# Redesigning a nanobody against a bacterial PatA-like N-terminal domain-containing protein

Target: MQIYFEQEGRLENTPLSGILKSLCDRLESGMLTIEQDEIKKSIYLNNGNIVFATSNWENDRLGIFLFQHGKLTLEDFERSSELMTPNRRHGEILVELGVITQQNLNWAVKEQVKEIIMSLFHWDRGSYTFISMDPLKSEPITLKAKTLDLILDGTRRITSWKIIQSGIGSLDARFRLCESNGEILNRIYMKPKEKKVVEALHQARSVREICNELEIGDFEICRILMGLQAVGIIEKAASRVETC

Starting nanobody, numbered sequentially rather than by an antibody scheme: QVQLVESGGGSVQAGGSLRLSCAASGRTSSILIMAWFRQAPGKERENVAVIFFQSGSTYYAESVKGRFTISRDNAKNTVYLQMNSLKPEDTAVYYCAALAIDIDSDAGYDDLFYWGQGTQVTVSS

Co-folded model of the target and the binder:
Amino acid sequence: MQIYFEQEGRLENTPLSGILKSLCDRLESGMLTIEQDEIKKSIYLNNGNIVFATSNWENDRLGIFLFQHGKLTLEDFERSSELMTPNRRHGEILVELGVITQQNLNWAVKEQVKEIIMSLFHWDRGSYTFISMDPLKSEPITLKAKTLDLILDGTRRITSWKIIQSGIGSLDARFRLCESNGEILNRIYMKPKEKKVVEALHQARSVREICNELEIGDFEICRILMGLQAVGIIEKAASRVETC
Amino acid sequence: QVQLVESGGGSVQAGGSLRLSCAASGRTSSILIMAWFRQAPGKERENVAVIFFQSGSTYYAESVKGRFTISRDNAKNTVYLQMNSLKPEDTAVYYCAALAIDIDSDAGYDDLFYWGQGTQVTVSS
């Protein structure tokens, strides 16, 4: 028996933000693969830090990304692909040919990786699996961003109630600050409205109470709460005196 | 792993129309884009049109925009190039190309181009 999967499930049941937070908290190293229909996207973590991502989606491929951003003609794309070998990445060949600069390549790889990760926060369905492995095998260009900041950025982009409700539940759900939130608060960038929500949770409150106090709509408040919960600043207060 | 066969080339007078076809076979589920290139005598090969398989988006070179249309029949894995208002300068060998993802586990490859044999288009004045 060779069962080695560490975590698996459906996005319908567990939002990406929660999956990433769990992997981050456990300091996992490996590959999280998410599949919707025929599209597969993978996020690579090293000791809980998101460092890279891959995708079989056409717009997520480096050459197509560069073509669509006006950095590469299709003729040069084709010419460079004729020079590829098993040991040389396409980006390296493009730099050697002088088609793009190393700086443009670094930018493109990092932007492509970020867009892959951000796009997954819009997915409201699909399967996921996590496999423990060395995540940095032969990838010379990686993200330097903190996983918690990426989770916050991703949740800020969510536009679907379906995803928000899977994370928050009802407008009567109550939240409180986690007792151990201070370290996290010092490590992340919060936007003004997020700071107001944290301040309003000086005591446990429902979503409705927060909306009324801040005069902010329920969708925006729920999205903020989802992000703050996902990074470990707040927790549901159903019967809790304990920290997260 | 992808094979491409062009058809539909031929001779036409200026102002006429032709429709090129490119049938794809083999590992067609890995195709990301299909494109038409052309090469006139003594000139470099140039891209004239692209169709993206997953989004359906299209791209055209400025020299053919408004005159050429690329389209796809998903059921047959066939891509077409409708060429209207043809000019003598459109005379070239037209090549179908496919960019396919290398999804093999042992690959250090990114994405690979596959080519058809080419079909001649001649536009006389």

All structures and binding outcomes here are computed predictions, not measurements.

## Round 1: I33P + S55N + Y59E + G108N

These changes are predicted to impair binding severely, so the starting sequence remains the working design. Originally, binder I33 rests against target L74, Y59 against target F67, and S55 hydrogen-bonds to target E58. The variant cannot be placed reliably, but proline may distort CDR1, and glutamate is a poor partner for a phenyl ring.

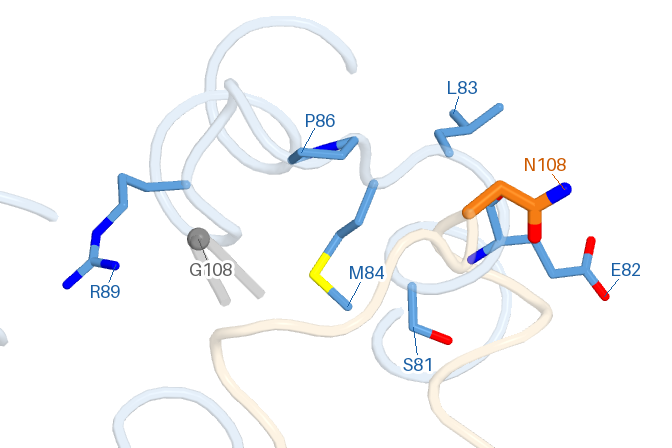
G108N near target M84, P86 and R89, with the old side chain gray, the new one orange and target residues blue. The close-ups each come from a single predicted structure, whose polar contacts are dashed; only those that persist from model to model count as bonds in the text.

## Round 2: F52N + F53Y + I101L + F113D

This variant is expected to be a much weaker binder and is set aside. Binder F52 normally covers target E58, I64, F67 and Q68, while F113 meets target L74, F77 and E78. No dependable complex emerges, plausibly because small polar residues replace both rings and the aspartate would face target E78.

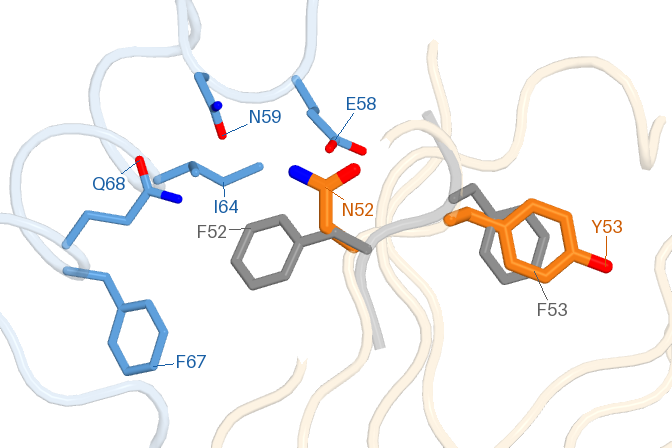
F52N and F53Y beside target E58, I64, F67 and Q68.

## Round 3: F53Y + Y59N + L99I + G108L

Together, these changes are predicted to improve binding, and they enter the working design. Binder G108 only grazed target R89. In CDR3, the new leucine lies against target Q112 and I116 and forms a backbone hydrogen bond with target L62, while binder A107 gains one to target R61. Binder I33 moves from target L74 to I64 and F67, and I99 keeps its contact with target F77.

There are costs: binder Y53 loses the backbone bond to target E58, N59 hardly reaches target F67, and binder R45 loses its salt bridge to target E78. Better seating of CDR3 may outweigh these, though no single change can be credited.

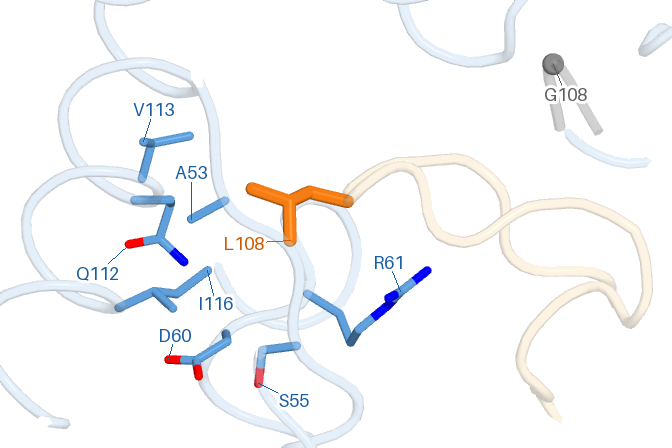
G108L among target R61, Q112, V113 and I116.

## Round 4: F52L + Q54R + I99L + Y109F

Predicted binding is impaired, and the working design stands. Binder F109 reaches more hydrophobic target residues than tyrosine did, including L66, F77 and L94. However, binder L52 only skims target I64 and Q68, and R54 loses the hydrogen bonds glutamine made with target N56 and E58. The CDR2 losses probably exceed the CDR3 gain.

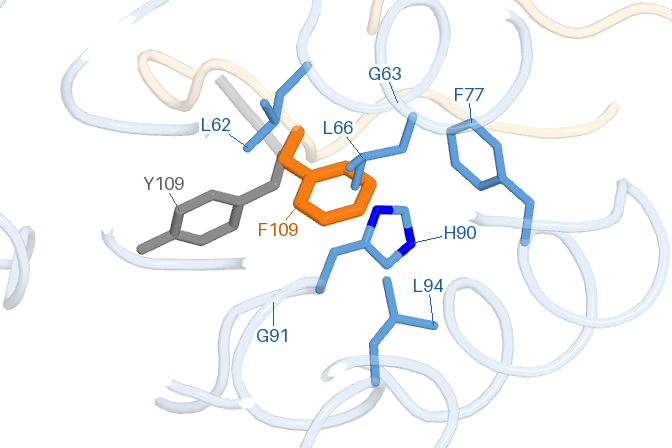
Y109F amid target L62, L66, F77, H90 and L94.

## Round 5: Q54T + I101Q + D111Y + F113R

A far weaker binder is expected, so nothing is kept. Tyrosine cannot replace binder D111's salt bridge to target R61, and threonine may be too short for Q54's hydrogen bonds. These are inferences, since the variant's position is uncertain.

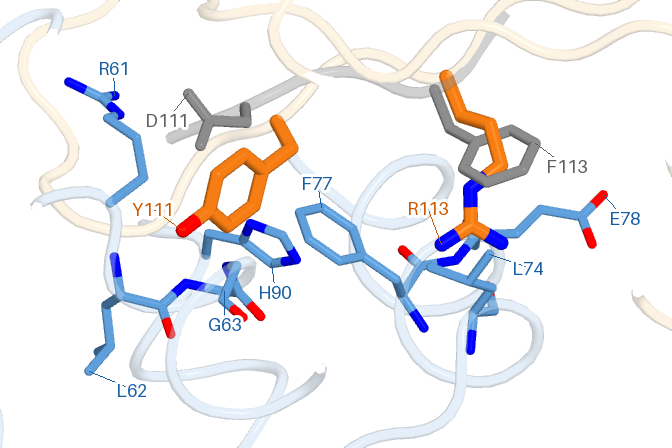
D111Y and F113R near target R61, F77 and E78.

## Round 6: I33V + S55T + I99V + F113V

Though chemically mild, this set is predicted to impair binding greatly and is dropped. No reliable arrangement is found. Three hydrophobic side chains shrink at once, which could leave gaps over target I64, F67, F77 and E78.

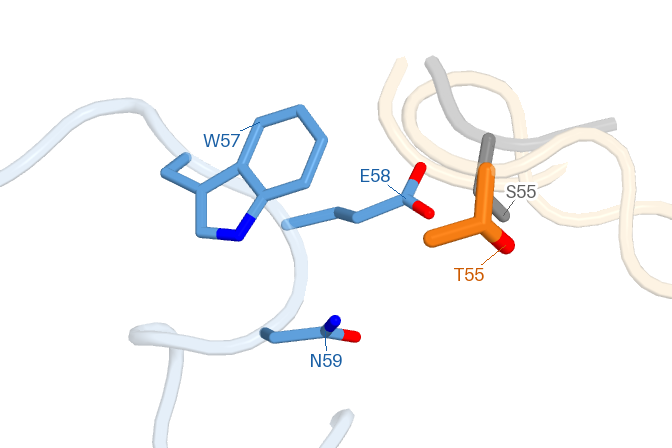
S55T next to target W57, E58 and N59.

## Round 7: V50W + A107G + L108I + D110Y

The result is expected to be a weaker binder and is not adopted. The nanobody shifts on the target. Binder Y110 lies against target M84 and P86, giving up aspartate's salt bridge to target R89 and hydrogen bond to the H90 backbone. The backbone bonds from binder 107 and 108 also disappear. Binder W50 still touches target F67, but I33 and F52 no longer do, perhaps crowded out by tryptophan.

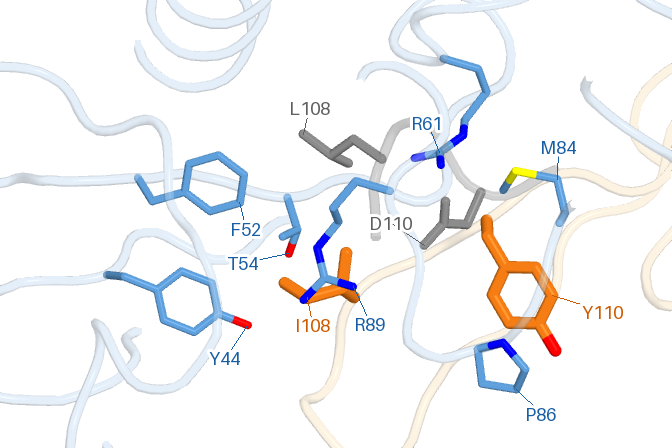
L108I and D110Y near target R61, M84, P86 and R89.

## Round 8: S55K + I101V + L108D + Y109N

Binding is predicted to be sharply impaired, leaving the working design unchanged. Binder L108 and Y109 provided bulk against target I116, L62 and V109, which short polar residues would struggle to supply. Without a trustworthy structure, that explanation is tentative.

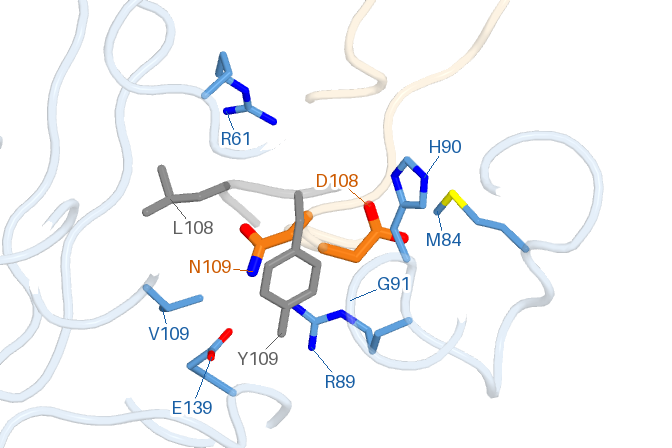
L108D and Y109N near target R61, R89, H90 and V109.

## Round 9: L32E + D102L + D106T + L108Y

This combination is expected to be a much weaker binder and is discarded. Binder L32 sits against target E58, R61 and I64. Glutamate could pair with the arginine, but would also bring charge beside E58 and I64. The prediction is too uncertain to identify the cause.

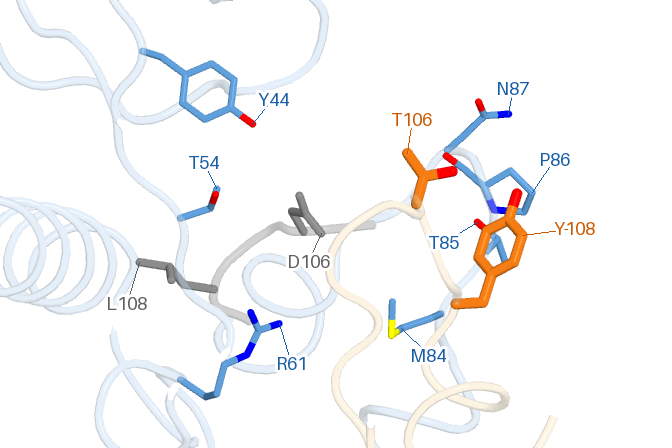
L108Y and D106T near target Y44, T54, R61 and M84.

## Round 10: A35G + F52L + D110A + L112I

These changes are predicted to impair binding heavily, and none is retained. F52L again removes the binder's broad CDR2 ring, while alanine cannot reproduce D110's polar links to target R89 and H90. Either might explain why no convincing complex forms.

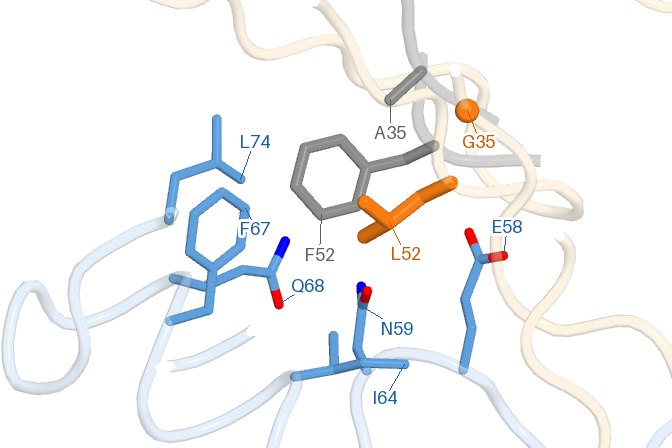
F52L and A35G near target I64, F67, Q68 and L74.

## Round 11: Y53Q + L108Q + Y109L + D110N

This variant is expected to be a stronger binder and becomes the working design. Binder N110 gives up the salt bridge to target R89, but touches target M84 and hydrogen-bonds to the backbone of target T85, R88 and H90. An amide can both donate and accept hydrogen bonds, which suits a loop with exposed backbone.

Binder L109 leaves tyrosine's site around target L62 for target F52, T54 and R89. Both binder Q108 and L109 make backbone bonds to target R61, replacing the one from A107. Binder Q53, like its predecessor, scarcely meets the target. The gain probably reflects the rearranged CDR3 as a whole.

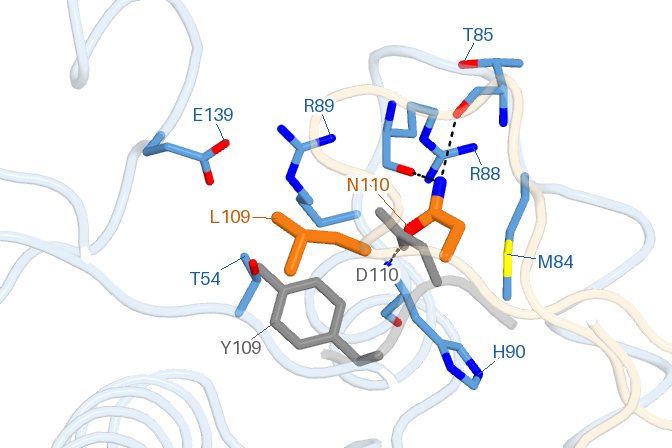
Y109L and D110N beside target T54, M84, T85, R88, R89 and H90.

## Round 12: I33L + Q54R + L109F + D111L

A large impairment of binding is predicted, so the working design stays. The variant has no well-defined placement. Leucine removes binder D111's charge pairing with target R61, and Q54R may again cost hydrogen bonds around target E58.

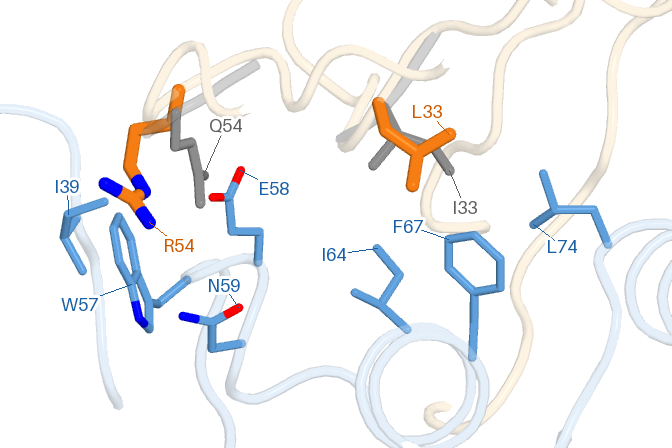
Q54R and I33L near target W57, E58, I64 and F67.

## Round 13: F52Y + Q108E + L112F + F113H

The outcome is a much weaker expected binder, which is not pursued. Binder F52 gains a hydroxyl beside target I64 and F67, L112 grows against target M84, and F113 becomes more polar beside target F77. Any of these might disturb the fit, but no credible structure distinguishes them.

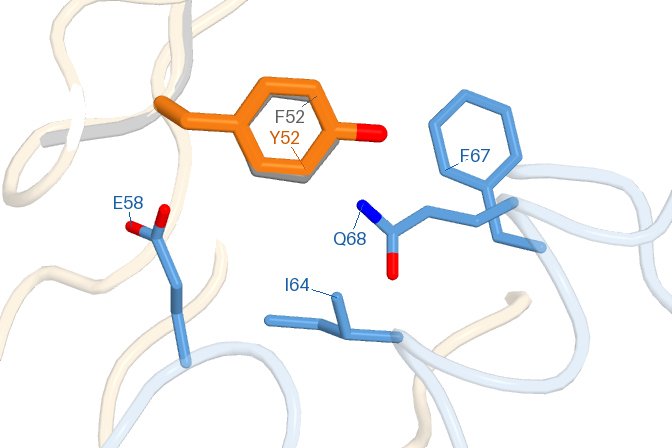
F52Y beside target E58, I64, F67 and Q68.

## Round 14: L32F + S55Y + A107L + D111A

This set is predicted to impair binding greatly and is left behind. Aromatic rings at binder 32 and 55 may crowd target E58, while alanine at 111 forfeits the salt bridge to target R61. The modelled complex is too doubtful to confirm either effect.

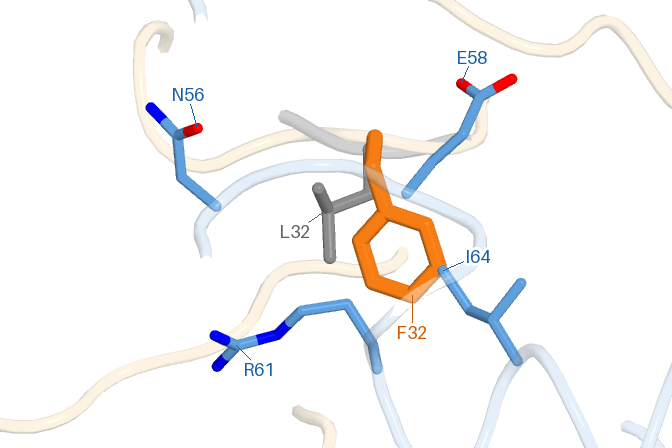
L32F near target N56, E58, R61 and I64.

## Round 15: D106Y + L109E + N110S + F113I

A far weaker binder is expected, and the changes are rejected. Binder D106 had hydrogen-bonded to target S138. Glutamate at binder 109 would put charge against target F52, and serine may not span N110's backbone partners. No reliable new contacts can be read.

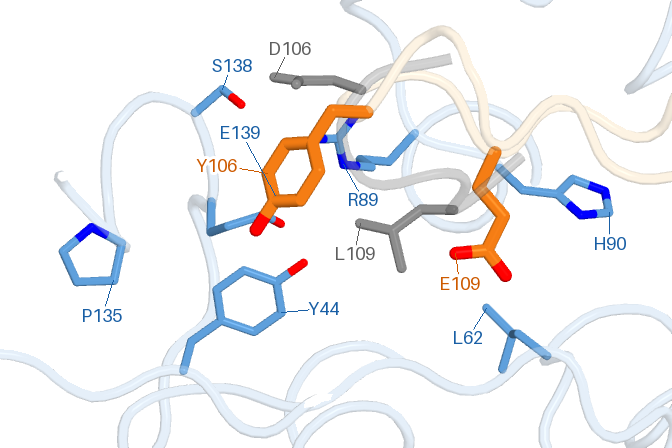
L109E and D106Y near target Y44, R89, S138 and E139.

## Round 16: Q54R + A107L + L109Y + N110D

Binding is predicted to be strongly impaired, so the working design holds. Binder Y109 and D110 were both present earlier, yet restoring them alongside these other changes yields no settled complex. They may depend on their former neighbours, or Q54R and A107L may be responsible.

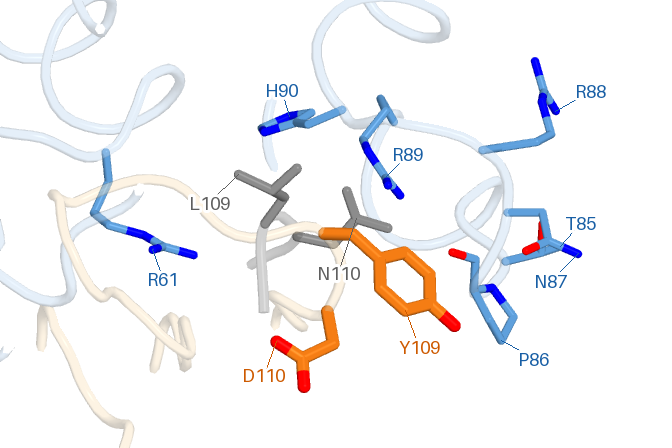
L109Y and N110D near target R61, T85, R88, R89 and H90.

## The final design

The best design, from round 11, carries F53Q + Y59N + L99I + G108Q + Y109L + D110N relative to the start. It is expected to be a much stronger binder than the original, although its modelled interface is only moderately certain.

Final nanobody: QVQLVESGGGSVQAGGSLRLSCAASGRTSSILIMAWFRQAPGKERENVAVIFQQSGSTNYAESVKGRFTISRDNAKNTVYLQMNSLKPEDTAVYYCAAIAIDIDSDAQLNDLFYWGQGTQVTVSS

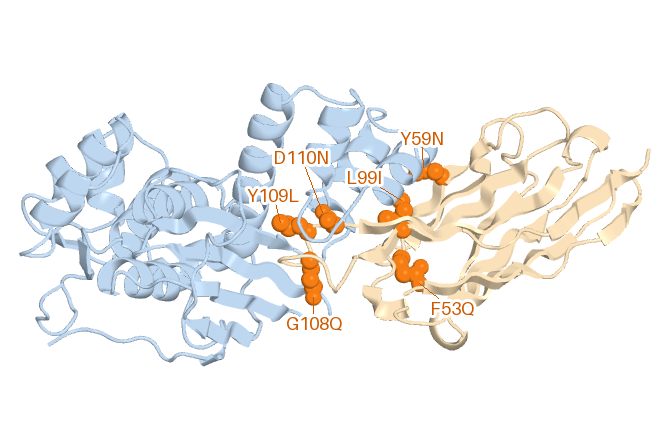
The whole final complex, with the target pale blue, the binder pale orange and side chains that differ from the start as orange spheres.

## What this target wants

The predictions favor hydrophobic cover for target I64, F67, L74 and F77, supplied by binder L32, I33, F37, V50, F52, I99 and F113. They also favor polar partners around target E58 and R61: glutamine at binder 54, a small hydroxyl side chain at 55, and aspartate at 111.

In CDR3, the preferred combination is Q108, L109 and N110, giving backbone bonds to target R61, a nonpolar contact with target F52, and an amide facing the target's T85–H90 loop. Binder 53 and 59 accept polar replacements.

The predictions argue against shrinking binder F52 or F113, removing D111's charge, or replacing Q54 or S55. Every such variant fared worse, but each carried other changes too, so these cautions rest on recurring patterns rather than isolated tests.